The binder covers a surface of bacterial ketosteroid isomerase where a helix, several loops and the adjoining strands meet. Phenylalanines, prolines and an isoleucine give this surface a nonpolar character, with lysines and acidic residues scattered among them.

The target sequence is: MSLARFAFTTALALASAAAGAAPSNAELKQQVADTERAFAATMQQRDLAAFSTFLSDETVFYSGPVPLRGKEQVTAFWKKFYEGREAPFSWEPDQVDVIDSGTLAHSSGPVYDPKGKLIARFNSVWRQEAPGKWRIVFDKGQDVCDCKK

The starting design, a 68-residue minibinder, is: SSRSSRRRELRFLQEVYDDLAGRNISASSRDVIDSFLYAAERAIDSGDDASALAYLYWAYRRLMRLLR

The binder's third helix makes most of the contacts. Each trial applies one or more swaps to the reference, the best design so far. All structures and outcomes here express how a computational model sees the interface, and none comes from an experiment.

Trial 1 makes F36P/R68K. Binder F36 rests on target I119, while R68 lies against target P65, near the like-charged K140. The pair ranks lower. Neither new residue holds a lasting contact, and proline may also disturb the second helix.

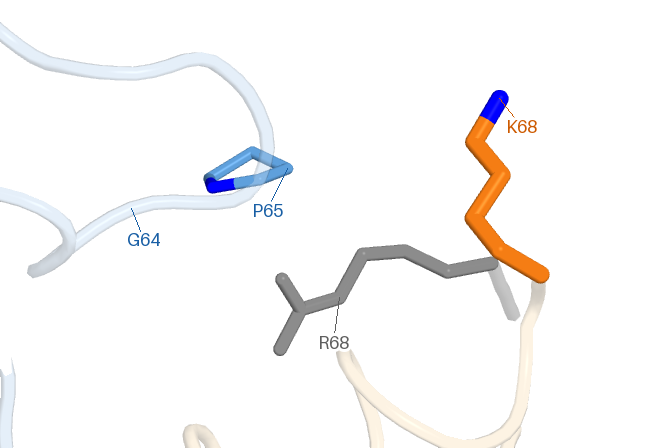
R68K beside target G64 and P65, with the old side chain gray, the new one orange and target residues blue. The close-ups each come from a single predicted structure, whose polar contacts are dashed; the description keeps to bonds found in a majority of the models.

Trial 2, E9D/Y57R, alters a salt bridge to target K80 and a ring that sits against target F77, F81 and F89. The calculation strongly disfavors it and cannot place the binder reliably. A charge among phenylalanines is a plausible cause, although the shorter acid may also struggle to reach K80.

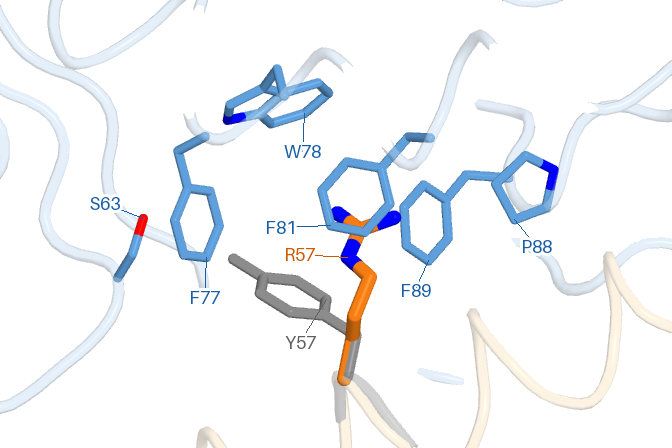
Y57R overlaid on the reference pose, near target F77, F81 and F89.

In trial 3, R68Q removes the charge from the arginine beside target P65 and K140. The ranking is essentially unchanged, so the starting design remains the reference. Glutamine only grazes P65, suggesting that this terminal position contributes little.

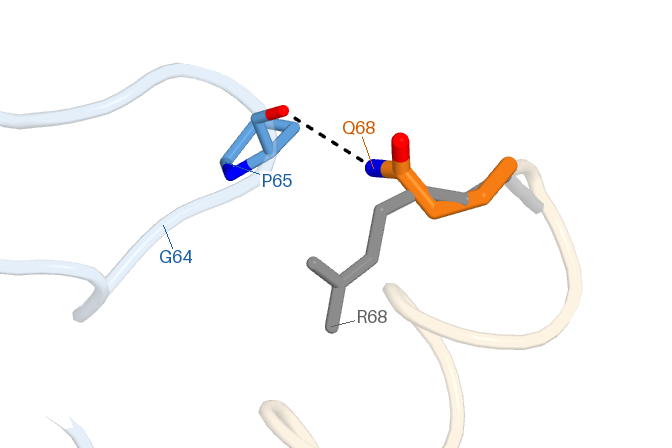
R68Q with target G64 and P65.

Trial 4, F36H/M64A, replaces the phenylalanine on target I119 and the methionine on target G64 and P65. It ranks higher and becomes the reference. Alanine keeps both loop contacts, while histidine only brushes I119. Binder Y55 now reaches I119, and binder Y57 hydrogen-bonds to target S63, though some contacts with target F89 disappear. The helix may settle differently, but neither swap can be credited alone.

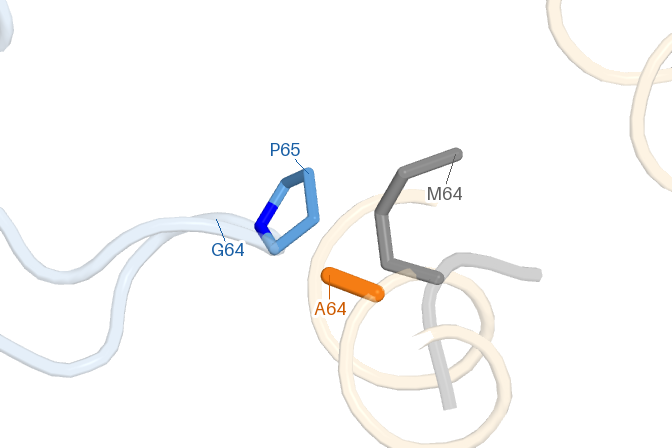
M64A against target G64 and P65.

Trial 5 applies R61Q to an arginine that now pairs with target D139 and leans on K140. The predicted effect is neutral, and the swap is not kept. Glutamine touches target S63 and hydrogen-bonds to the G141 backbone, which may offset the lost salt bridge.

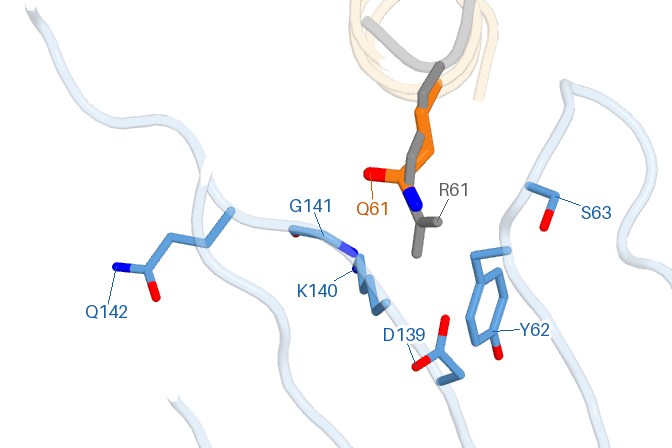
R61Q among target S63, D139, K140 and G141.

In trial 6, A54I enlarges an alanine that touches only target P88. This variant outperforms the reference in silico and replaces it, carrying F36H/M64A along. Isoleucine retains P88 and extends to target F89 and I119. Its branched side chain probably fills nonpolar space that a methyl group leaves empty.

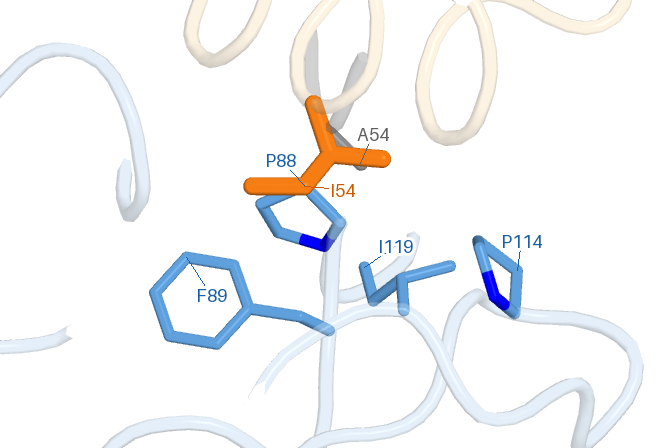
A54I with target P88, F89 and I119.

Trial 7, L53A, trims a leucine lying against target K80, F81 and P88. It ranks far lower, with no dependable binding arrangement. Alanine is presumably too short to cover this nonpolar patch.

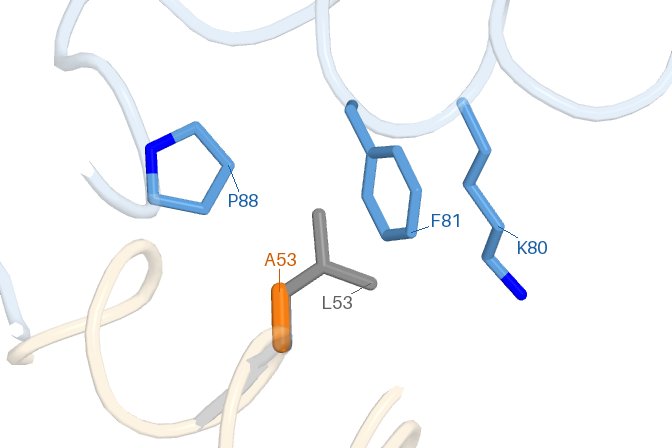
L53A superimposed on the reference pose, with target K80, F81 and P88.

Trial 8 makes Y57F/W58L. The tyrosine contacts target F77 and F81 and hydrogen-bonds to the S63 backbone, and the tryptophan spans target A120 and G141 through D143. The pair ranks level with the reference and is not adopted. Phenylalanine preserves the ring's packing, leucine turns to target I119, and binder R61 gains a salt bridge to target D143. Nonpolar bulk seems to matter more here than the hydroxyl or the indole itself.

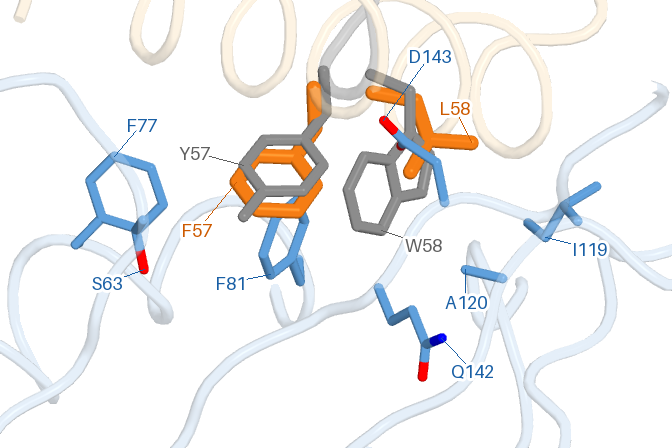
Y57F/W58L near target S63, F77, F81, I119 and D143.

In trial 9, E9K/A50R reverses the charge facing target K80 and lengthens an alanine lying against target E86 and P114. The predicted effect is strongly negative, and the binder's placement becomes uncertain. Repulsion from K80, crowding by arginine, or both could be responsible.

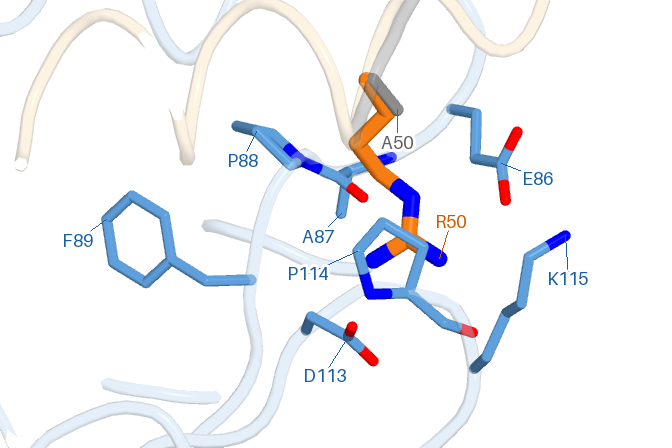
A50R overlaid on the reference pose, near target E86, P88 and P114.

Trial 10 makes E9Y alone, again changing the partner of target K80. It is heavily disfavored by the calculation, which finds no convincing complex. This single swap suggests that the glutamate's salt bridge helps position the binder.

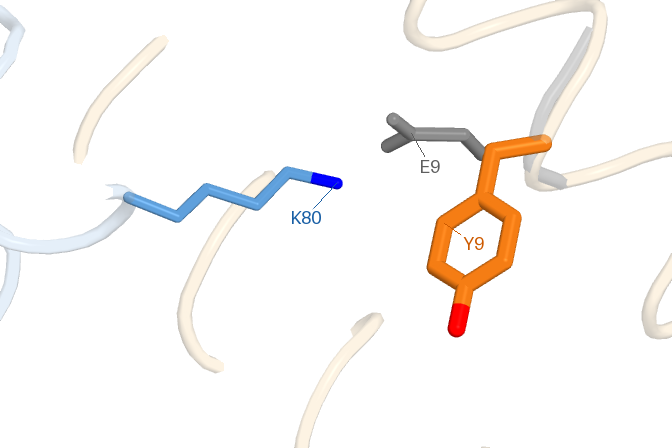
E9Y drawn in the reference pose, beside target K80.

Trial 11, A50F, puts a ring in place of the methyl group touching target E86 and P114. The design ranks far below the reference and has no well-defined pose. The gap between these two target loops probably has room only for a small residue.

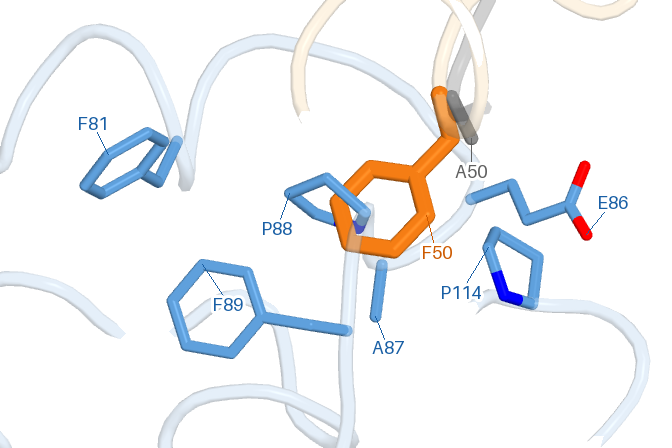
A50F superimposed on the reference pose, with target E86, P88 and P114.

Trial 12, V32M/A50N, changes the same alanine together with a valine resting on target C145 and C147. It underperforms by a wide margin in silico, leaving the docking unresolved. Even asparagine may be too large at position 50, though methionine could share the blame.

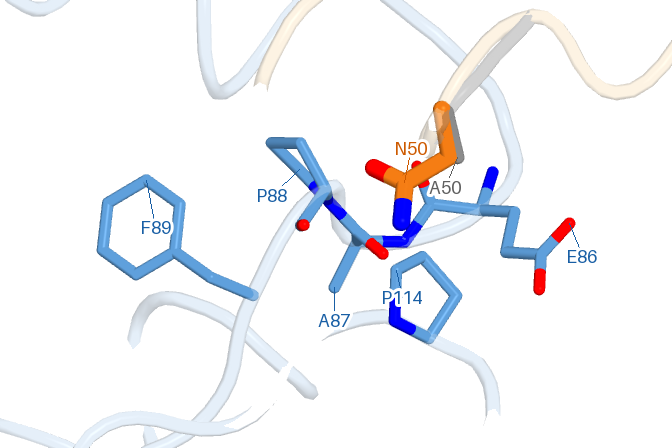
A50N in the reference pose, near target E86, P88 and P114.

In trial 13, D31F/S35M replaces an aspartate on target C147 and a serine that skims C145 and C147. The calculation strongly disfavors the pair. No trustworthy pose emerges, so the contacts offer no explanation.

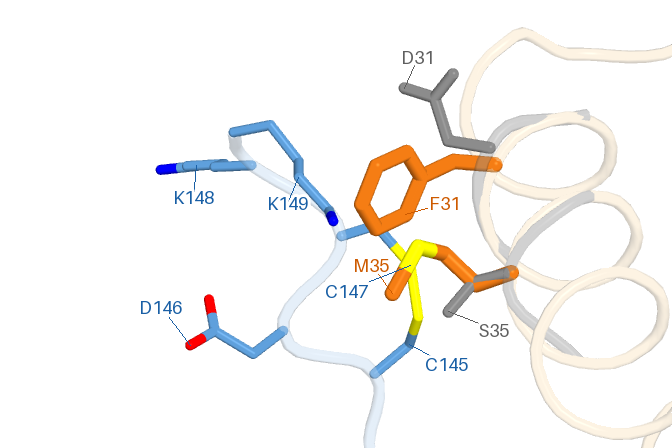
D31F/S35M overlaid on the reference pose, along target C145 through K149.

Trial 14, W58K, exchanges the tryptophan covering target A120 and G141 through D143 for a flexible cation. The predicted effect is negative. Lysine touches target I119, hydrogen-bonds to its backbone and pairs with D143, while binder H36 loses its hydrogen bond to D143. The new polar contacts apparently fail to repay the cost of drawing a charge out of water and giving up a broad nonpolar surface.

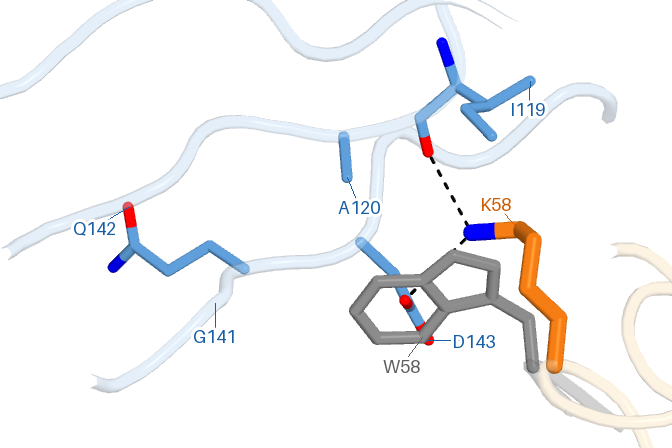
W58K with target I119, A120 and D143.

Trial 15, W58V/Y60H, changes that tryptophan along with a tyrosine lying on target P65. It ranks lower. Valine hardly reaches target D143, histidine finds no stable partner, and the bridge from binder E9 to target K80 is lost. Valine may be too short where leucine suffices, but the two swaps are not separated.

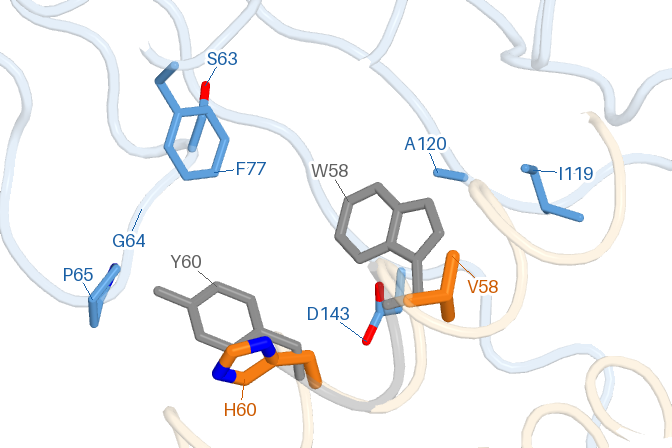
W58V/Y60H near target P65, F77, I119 and D143.

In trial 16, Y55L removes a tyrosine that hydrogen-bonds to target D113 and lies against both D113 and I119. The predicted effect is large and negative. Leucine makes no persistent contact, and binder S51 slips off target P114. The site likely needs the ring's reach, its hydroxyl, or both.

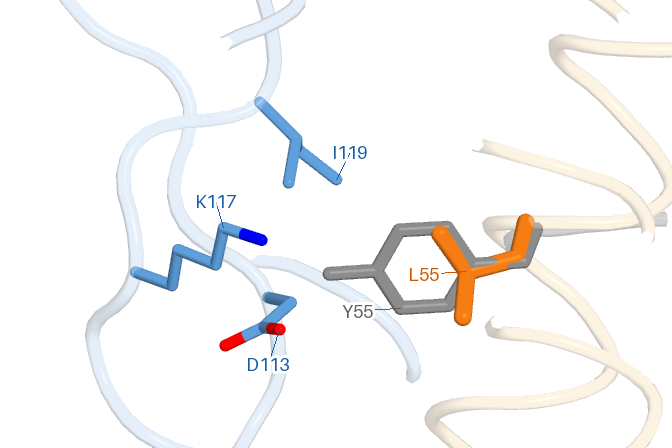
Y55L with target D113, K117 and I119.

Trial 17, L53K/R65G, alters the leucine on target K80, F81 and P88, plus an arginine with no regular partner in the reference. The variant ranks much lower and cannot be positioned with confidence. Lysine would bring a like charge toward K80 and cover F81 poorly, while glycine may loosen the helix.

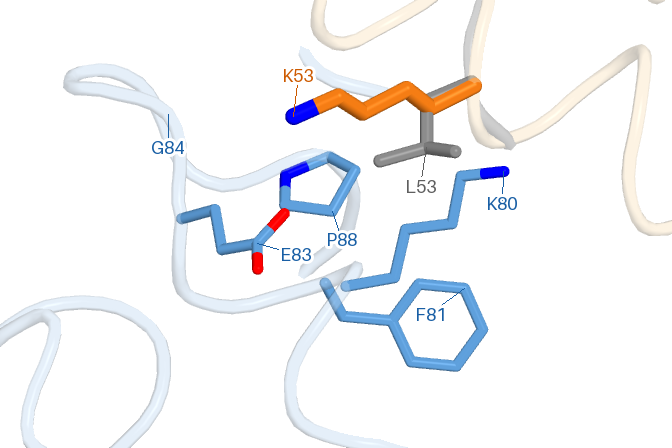
L53K drawn in the reference pose, with target K80, F81 and P88.

Trial 18, D31E/I54F, lengthens the acid on target C147 and enlarges the isoleucine on target P88, F89 and I119. It underperforms in silico. Both new residues keep those contacts, and the ring adds target Y112, D113 and P114, yet binder E9 loses target K80 and binder V32 loses C147. The ring may shift the binder, gaining local contact at the expense of distant ones, although D31E cannot be excluded.

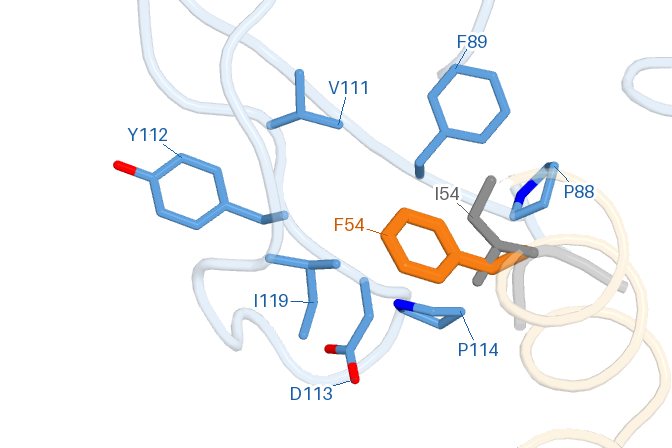
I54F among target P88, F89, Y112, P114 and I119.

In trial 19, S51F replaces a serine that sits against target P114. It is strongly disfavored by the calculation, and no clear binding mode remains. Like its neighbor A50, this position probably lies too close to the loop to accept a ring.

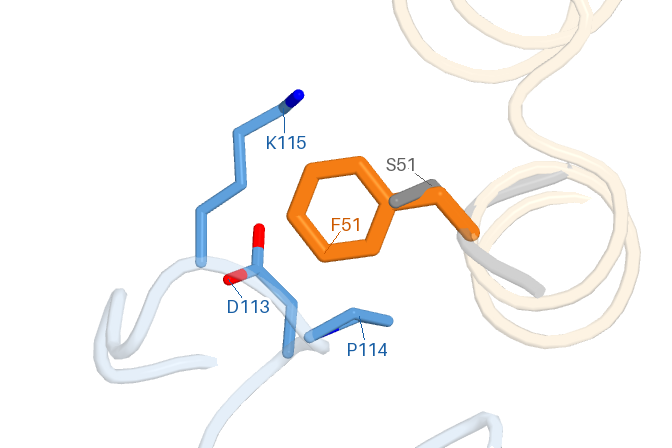
S51F superimposed on the reference pose, beside target D113, P114 and K115.

The best design overall carries F36H/A54I/M64A. It ranks higher than the start, and its interface is predicted with confidence.

Its sequence is: SSRSSRRRELRFLQEVYDDLAGRNISASSRDVIDSHLYAAERAIDSGDDASALIYLYWAYRRLARLLR

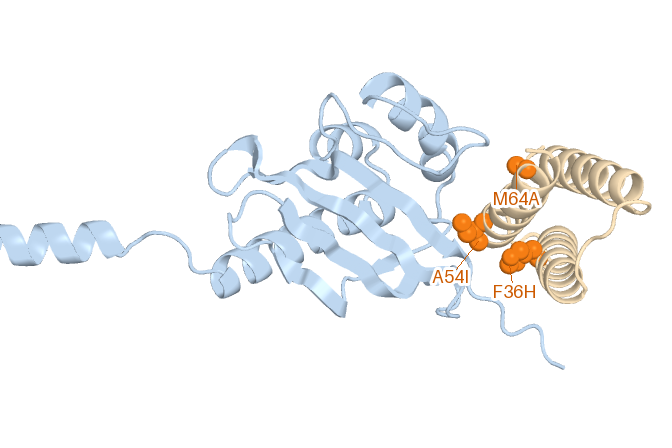
The final complex, with the target pale blue, the binder pale orange and the F36H/A54I/M64A side chains as orange spheres.

Against this target, the predictions favor a helix with a well-fitted nonpolar face: leucine at binder position 53 for target F81 and P88, isoleucine at 54 for P88, F89 and I119, and an aromatic ring at 57 for F77 and F81. Position 58 suits a sizable nonpolar residue, either tryptophan or, at least alongside Y57F, leucine. Around this core, they favor tyrosine at 55 for target D113, glutamate at 9 for target K80, and small residues at 50 and 51 against target P114. Histidine at 36 and alanine at 64 are favored as a pair, while 61 and 68 each tolerate glutamine.

The predictions argue against bulk at 50 or 51, trimming L53, replacing E9 or Y55, and lysine at 58. On the weaker evidence of paired swaps, they also discourage positive charge at 53 or 57, phenylalanine at 54, proline at 36, and large nonpolar residues at 31 and 35.